The ribosomal subunit interface protein from the Parcubacteria group poses a problem of mixed chemistry. The site is a largely helical surface where nonpolar side chains lie among amides and charges, so a binder must cover the greasy parts without stranding polar groups away from water.

Target sequence: MKIDIFAKNLELTNPIGVFIDNKIGGLAKLFRSDEIIKVKVEIARTTKHHRNGDVYHAEGNLNIDGKLVRAEADDSDIRIAITKVKDALQVEIKKFKEKKKDRARQSKE

Starting minibinder: ENIKMTAREWLEEMLIAEKKNNLETQQDLLYDLYQVLKKANKNGEYDKKLKEYEKDLKSYAEYTENEDDEEKKKKAFKKAIETVKKIVEQ

Predicted complex (target, then binder):
């Protein structure tokens, strides 16, 4: 699994980059080892005016067989935002795989 | 990836997680840091002390994974902070 990380309006520190690699990279277990999976992760500090601190945005875009699977989340904790994205991507990946399996059965007459 | 070049960033985030008493973040940082050191030592670009630090972090990570007592988890994370301070000071 290849993960490209982009940061807007915040510094991508090594611990955050490693956290993304480990959390999002954990989704690779849902695929065969011969599958090439690319994921683009964007993290950003929003510019909204907040007296109680910053709000962070995380977004993940994963390409499976030419189909885009996307998730996003906001949180006051960047690590929680990233984790929400991981959980949502996992749900969407599982849905995609179940649909693919069903189509393969239906196409054989 | 060079842990000596990034150690100060790790220390700063670890100290923040300790100050905020964020146990989930503490465990994530501990596990991730152990994996970073393990990879660095496996790739052969290592200081002999980095292998000792890897062993220490492994034991702290395994301890916190199997421990339910929050105060004991915090103590293990504090030891991990002291390990990273040694990396920063070298």
């Amino acid at each position: 699994m290849k993960i490209d990380i982009f940061a807007k309006n915040l510094e991508l520190t090594n611990p955050i980059g490693v956290f993304i690699d480990n959390k999002i990279g954990g989704l690779a277990k849902l695929f065969r080892s011969d599958e090439i999976i690319k994921v683009k992760v964007e993290i950003a500090r929003t510019t909204k005016h907040h007296r109680n601190g910053d709000v962070y945005h995380a977004e993940g875009n994963l390409n499976i067989d030419g189909k885009l699977v996307r998730a996003e989340a906001d949180d006051s904790d960047i690590r929680i935002a990233i984790t929400k994205v991981k959980d949502a991507l996992q749900v969407e990946i599982k849905k995609f795989k179940e649909k693919k399996k069903d189509r393969a059965r239906q196409s054989k007459e | 990836e060079n842990i000596k070049m990034t150690a100060r960033e790790w220390l700063e985030e670890m100290l923040i997680a300790e100050k905020k008493n964020n146990l989930e973040t503490q465990q994530d940082l501990l596990y991730d840091l152990y994996q970073v050191l393990k990879k660095a030592n496996k790739n052969g670009e290592y200081d002999k002390k980095l292998k000792e630090y890897e062993k220490d972090l492994k034991s702290y990570a395994e301890y916190t994974e199997n421990e339910d007592d929050e105060e004991k988890k915090k103590k293990a994370f504090k030891k991990a902070i002291e390990t990273v301070k040694k990396i920063v000071e070298q």

The binder's first two helices face target P15, V18 and F19, along with the polar N14, N22 and R79. All structures and binding outcomes here are computed predictions, not measurements. Replacements are always in the binder, and each mutant is compared with the parent sequence, the best design so far, which changes only when a mutant improves on it.

## Mutant 1

The replacements are E to Y at position 18, D to G at 32 and E to D at 70. Only D32 touches the target, resting against V18 and hydrogen bonding to N22. According to the prediction, the binder becomes worse at holding the target. G32 only grazes those residues, and binder E13 loses its hydrogen bond to target T13. Nothing appears to compensate, since Y18 and D70 make no lasting contact.

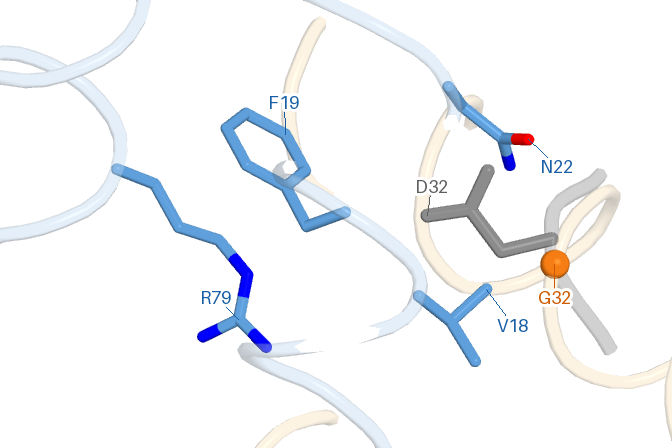
D to G at position 32 near target V18 and N22, with the old side chain gray, the new orange and target residues blue. Here and below, any dashes link polar atoms that lie close in one sampled model; the description keeps to bonds found in a majority of the models.

## Mutant 2

L to F at position 29 accompanies D to G at 32. L29 leans on target R79, while D32 meets target V18 and N22. The pair is predicted to enhance affinity and enters the parent sequence. F29 spans target P15, F19 and R79, and salt bridges appear from binder K20 to target D77 and binder E24 to target K23. Since G32 also occurs in the weaker mutant 1, the broad aromatic ring is the likelier source of the gain.

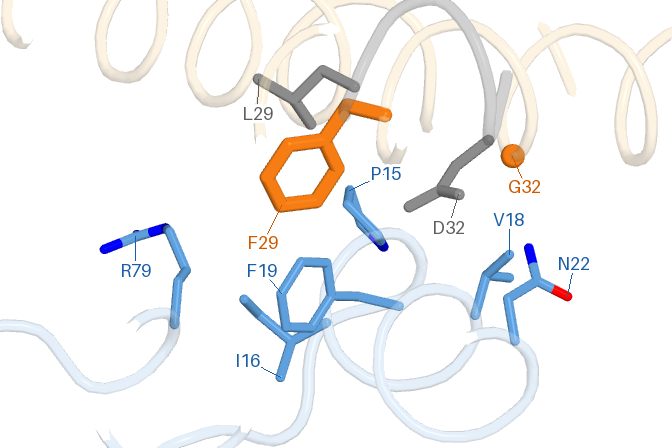
L to F at position 29 and D to G at 32, near target P15, F19 and R79.

## Mutant 3

This mutant combines E to Y at position 24, T to A at 25 and F to V at 29. E24 pairs with target K23, T25 brushes target R79, and F29 covers target P15, F19 and R79. Predicted binding is far down from the parent sequence. No reliable complex emerges, so new contacts are unknown. Removing a charge pair while shrinking a central side chain may cost too much.

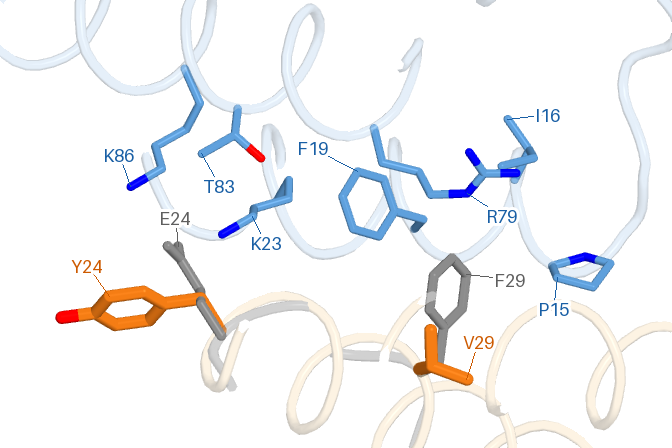
E to Y at position 24 and F to V at 29, overlaid on the parent pose near target F19, K23 and R79.

## Mutant 4

Next come E to K at position 9, F to Y at 29 and V to R at 36. E9 touches target T13 and P15 near the like-charged E11, F29 sits against target P15, F19 and R79, and V36 skims target N14 and V18. The set strongly disfavors modelled binding, and the binder's placement is uncertain. Burying a tyrosine hydroxyl could be costly, but either new positive charge might also contribute.

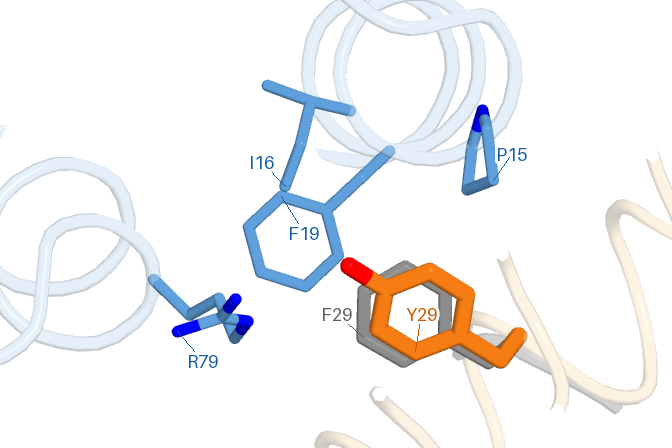
F to Y at position 29, overlaid on the parent pose near target P15, F19 and R79.

## Mutant 5

T to S at position 6 joins E to P at 24. T6 contacts target N14, and E24 bridges to target K23. The mutant gives a large predicted affinity loss, with no dependable binding arrangement. Proline removes the charge and lacks a backbone amide hydrogen, so it may also disturb the second helix.

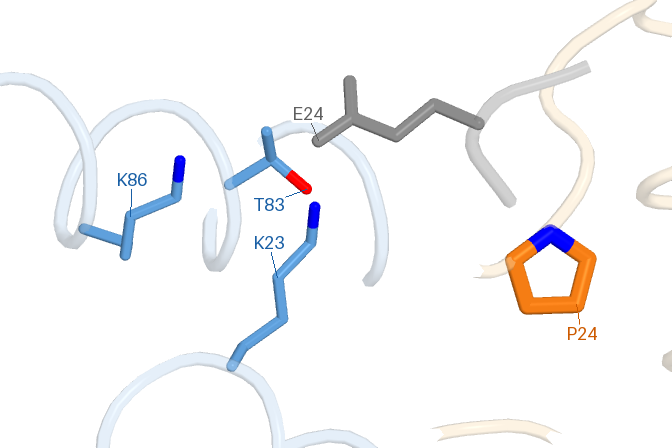
E to P at position 24, overlaid on the parent pose near target K23.

## Mutant 6

The replacements are D to T at position 28, G to F at 32 and V to Y at 36. D28 lies against target F19 and pairs with K23, while G32 and V36 both graze target V18. The prediction makes this binder much worse at holding the target. Its docking is unresolved, but two added rings may crowd the interface just as a salt bridge is removed.

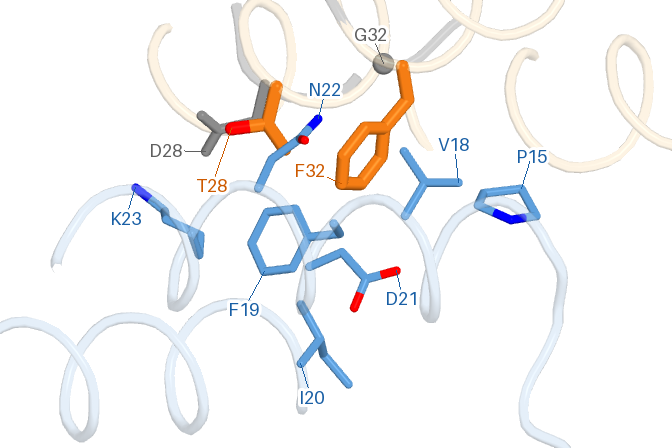
G to F at position 32 and D to T at 28, overlaid on the parent pose near target V18, F19 and K23.

## Mutant 7

Here the binder takes E to F at position 9, D to Y at 28 and G to T at 32. E9 meets target T13 and P15, D28 meets target F19 and K23, and G32 lightly touches target V18 and N22. The combination is expected to reduce affinity sharply, and no trustworthy complex forms. Aromatic rings may be poor substitutes for acids at these partly polar sites.

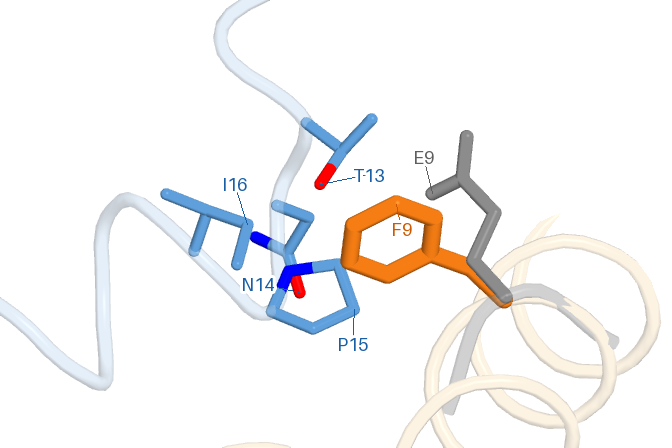
E to F at position 9, overlaid on the parent pose near target T13, N14 and P15.

## Mutant 8

E to D at position 9 comes with D to E at 28 and F to R at 29. The old residues contact target T13 and P15, F19 and K23, and P15, F19 and R79, respectively. Computed binding falls far below the parent sequence, leaving the geometry undetermined. Both acids keep their charge, so suspicion falls on R29, which would put a positive charge beside target R79.

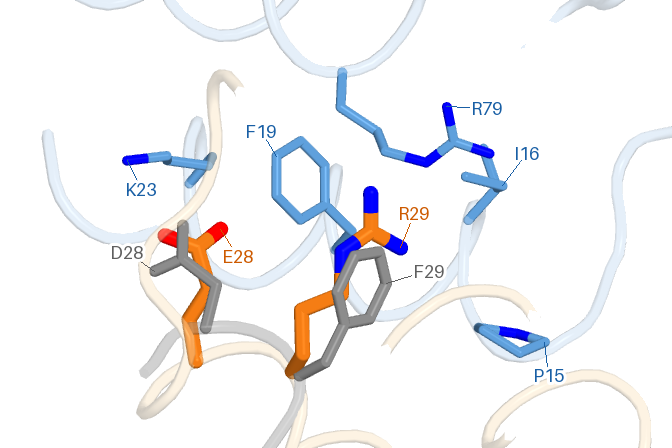
F to R at position 29 and D to E at 28, overlaid on the parent pose near target F19, K23 and R79.

## Mutant 9

This mutant has W to Y at position 10 and Q to E at 35. W10 covers target P15 and V18 and hydrogen bonds to N14, while Q35 hydrogen bonds to target N22. The pair strongly disfavors predicted binding. Y10 keeps only P15, and binder T6 loses target N14, though E35 still bonds to target N22. Lost cover over target V18 or the added charge could be responsible.

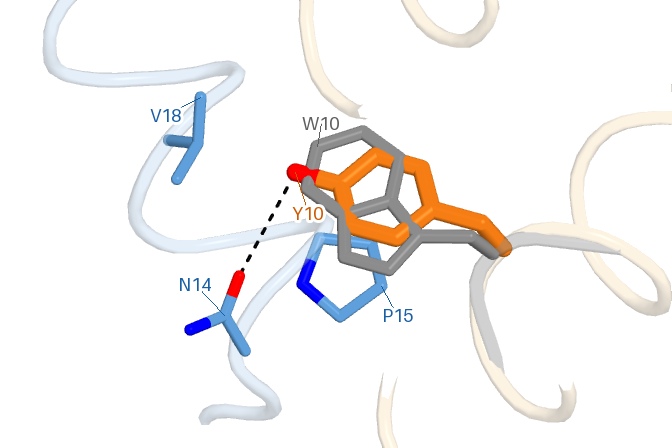
W to Y at position 10, near target N14, P15 and V18.

## Mutant 10

The replacements are E to N at position 9, E to Y at 13 and V to Y at 36. E9 and E13 both touch target P15, E13 also meets target I16 and pairs with R79, and V36 skims target N14 and V18. The result is a steep predicted affinity loss without a credible docking position. One plausible cause is that tyrosine cannot balance the charge of target R79.

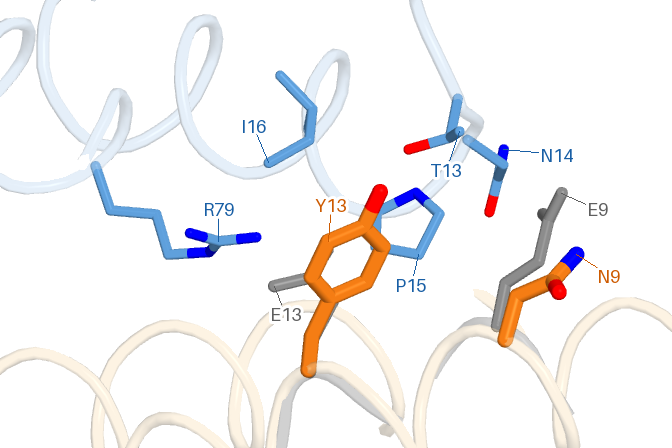
E to Y at position 13 and E to N at 9, overlaid on the parent pose near target P15 and R79.

## Mutant 11

W to F at position 10 joins Y to F at 31 and L to M at 33. W10 engages target N14, P15 and V18, Y31 brushes target N22, and L33 has no persistent contact. According to the prediction, the binder holds the target better, and all three enter the parent sequence. F10 retains target P15 and V18, F31 settles against target N22, and M33 stays off the target. The tryptophan hydrogen bond thus seems dispensable, and nonpolar cover may matter more, though no replacement is tested alone.

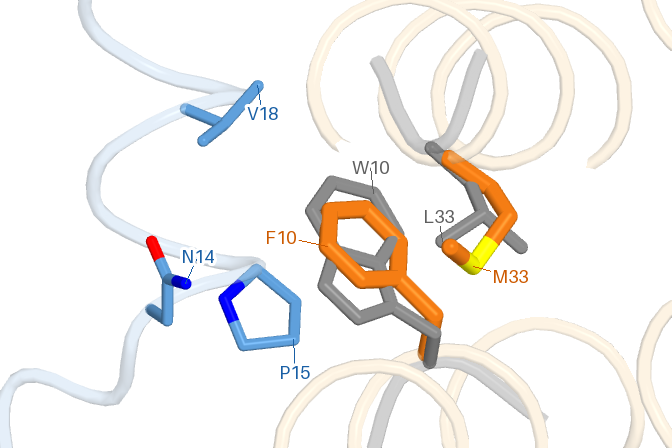
W to F at position 10 and L to M at 33, with target N14, P15 and V18.

## Mutant 12

Next are E to K at position 13, D to Y at 28 and F to N at 31. E13 and D28 form salt bridges with target R79 and K23, and F31 rests on target N22. The set is predicted to reduce affinity greatly, and the complex is poorly defined. Neither bridge can survive, and K13 probably repels target R79.

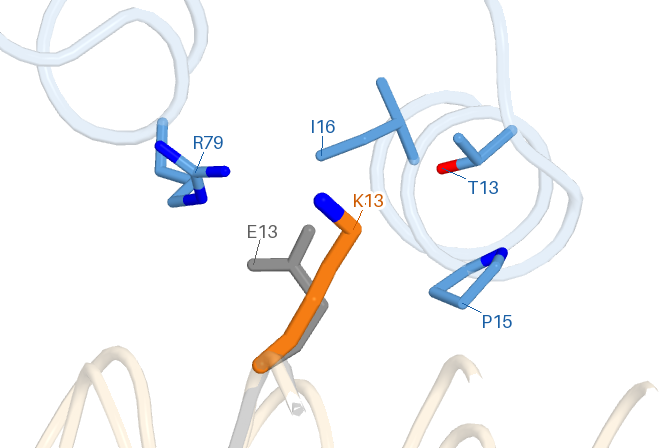
E to K at position 13, overlaid on the parent pose near target P15 and R79.

## Mutant 13

This mutant combines E to R at position 9, F to H at 29 and F to E at 31. E9 touches target P15, F29 spans target P15, F19 and R79, and F31 meets target N22. Modelled binding is far down, with no convincing placement. Exchanging two nonpolar rings for polar groups likely makes this face harder to bury.

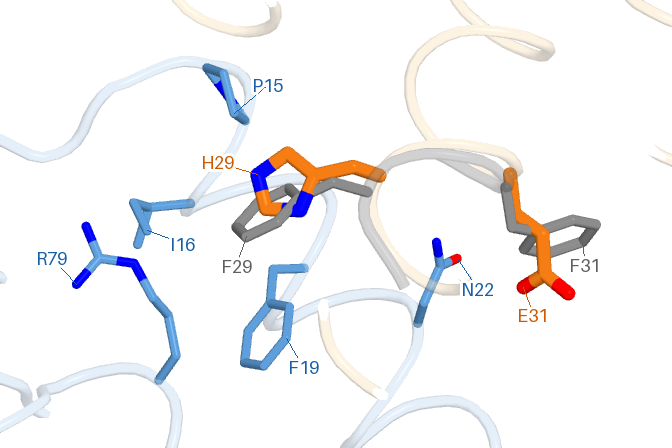
F to H at position 29 and F to E at 31, overlaid on the parent pose near target F19, N22 and R79.

## Mutant 14

The replacements are T to I at position 6, F to L at 29 and A to T at 76. T6 hydrogen bonds to target N14, F29 covers target P15, F19 and R79, and A76 is clear of the target. Together they disfavor predicted binding. I6 rests on target N14 and T76 makes no contact. L29 loses target F19 and only grazes P15 and R79, while the salt bridges from binder K20 and E24 vanish. Leucine seems too small for this patch.

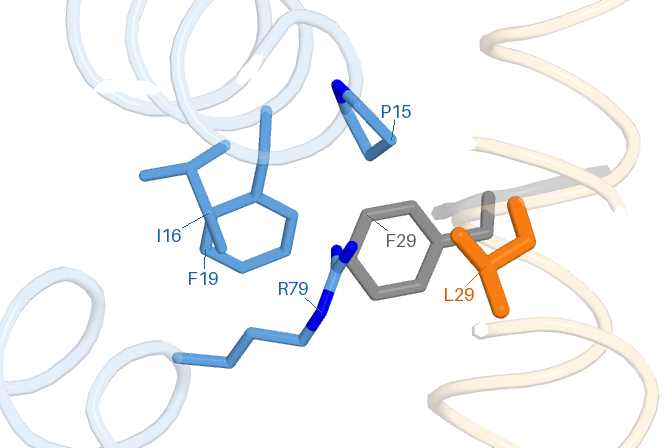
F to L at position 29, near target P15, F19 and R79.

## Mutant 15

E to S at position 1 and E to Q at 24 accompany F to L at 29. E1 has no lasting contact, E24 pairs with target K23, and F29 lies across target P15, F19 and R79. The mutant gives a predicted affinity loss. S1 and Q24 do not engage the target, L29 again makes only glancing contact, and binder K20 and D28 lose their salt bridges too. The repetition suggests that F29 helps seat neighboring charges.

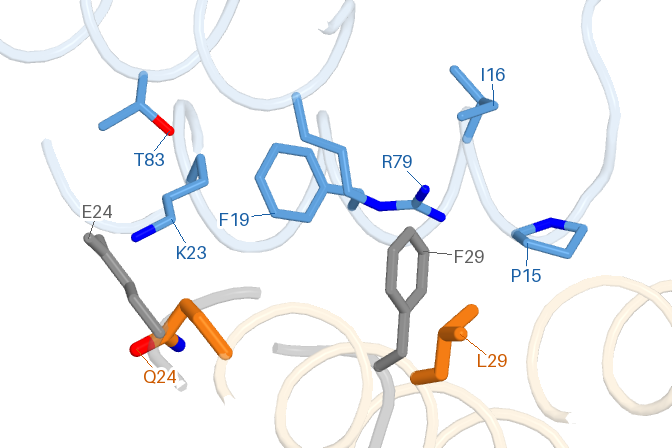
F to L at position 29 and E to Q at 24, near target F19, K23 and R79.

## Mutant 16

Here the binder takes K to S at position 4, T to I at 6 and T to I at 25. K4 is off the interface, T6 hydrogen bonds to target N14, and T25 brushes target R79. The prediction makes the binder better at holding the target, and all three join the parent sequence. S4 makes no contact, I6 leans on target N14, and binder E9 gains a hydrogen bond to that asparagine. I25 sits more fully against target R79, whose long carbon chain may suit a nonpolar neighbor. Credit cannot be divided among them.

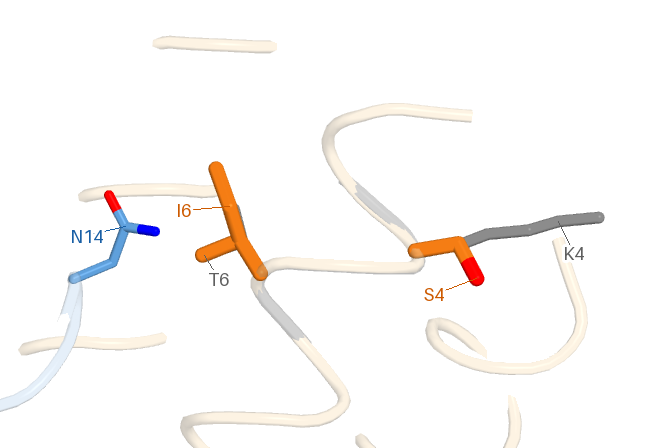
T to I at position 6 and K to S at 4, with target N14.

## Mutant 17

This mutant has D to E at position 28, F to L at 29 and Q to E at 35. D28 meets target F19 and K23, F29 spans target P15, F19 and R79, and Q35 bonds to target N22. The combination is expected to reduce affinity heavily. E28 and E35 preserve their contacts, but L29 loosens and binder K20 and E24 lose their salt bridges. Contacts do not explain why this drop exceeds those of the earlier leucine mutants, although E35 also features in mutant 9.

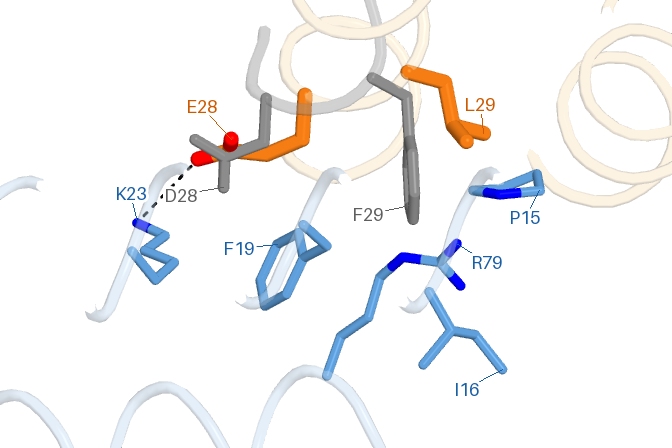
F to L at position 29 and D to E at 28, near target F19, K23 and R79.

## Mutant 18

I to A at position 6 joins F to W at 29. I6 touches target N14, and F29 covers target P15, F19 and R79. Predicted binding is far down from the parent sequence. A6 still meets target N14, but W29 misses target F19, and binder E13, K20 and E24 all lose salt bridges. The larger ring may shift the binder out of register.

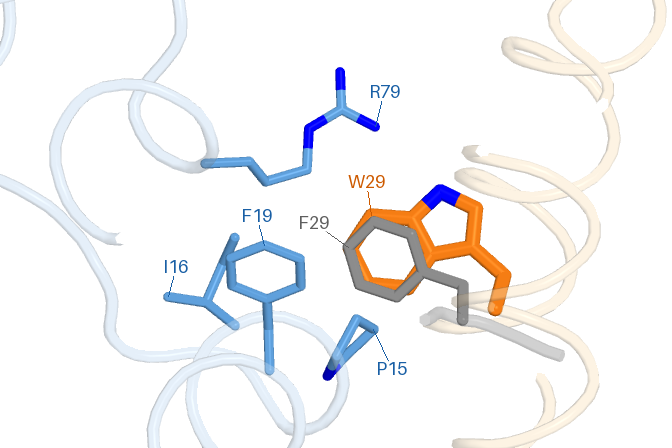
F to W at position 29, near target P15, F19 and R79.

## What the predictions favor

The best design is mutant 16, which has a confidently modelled interface and is predicted to bind far better than the start.

Final sequence: ENISMIAREFLEEMLIAEKKNNLEIQQDFLFGMYQVLKKANKNGEYDKKLKEYEKDLKSYAEYTENEDDEEKKKKAFKKAIETVKKIVEQ

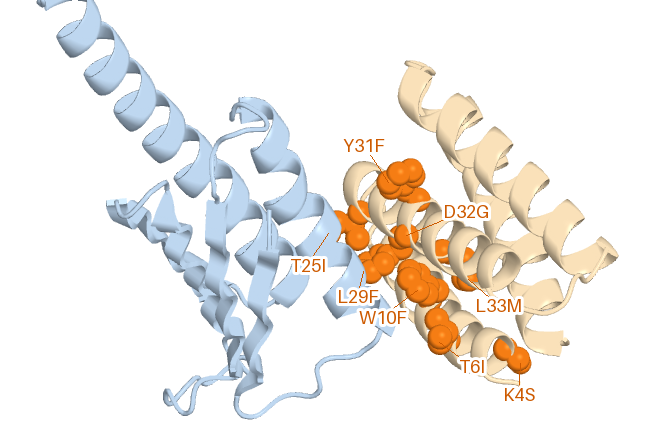
The final complex, with the target pale blue, the binder pale orange and side chains that differ from the start as orange spheres.

The predictions favor a nonpolar center on the binder: phenylalanine at 29 across target P15, F19 and R79, and at 10 over target P15 and V18. Binder I6, I25 and F31 extend this cover to target N14, R79 and N22, though their separate contributions are unknown.

Around that center, the favored binder has acids at 13 for target R79 and at 24 and 28 for target K23, a lysine at 20 for target D77, and hydrogen bonds from E9 to target N14 and Q35 to target N22.

Every mutant that replaces F29, whether with a smaller, larger or more polar residue, is predicted to bind worse, although each carries other changes. With the same caution, the predictions argue against removing the interface acids, adding bulk at 32 or 36, and placing proline at 24 or an acid at 35.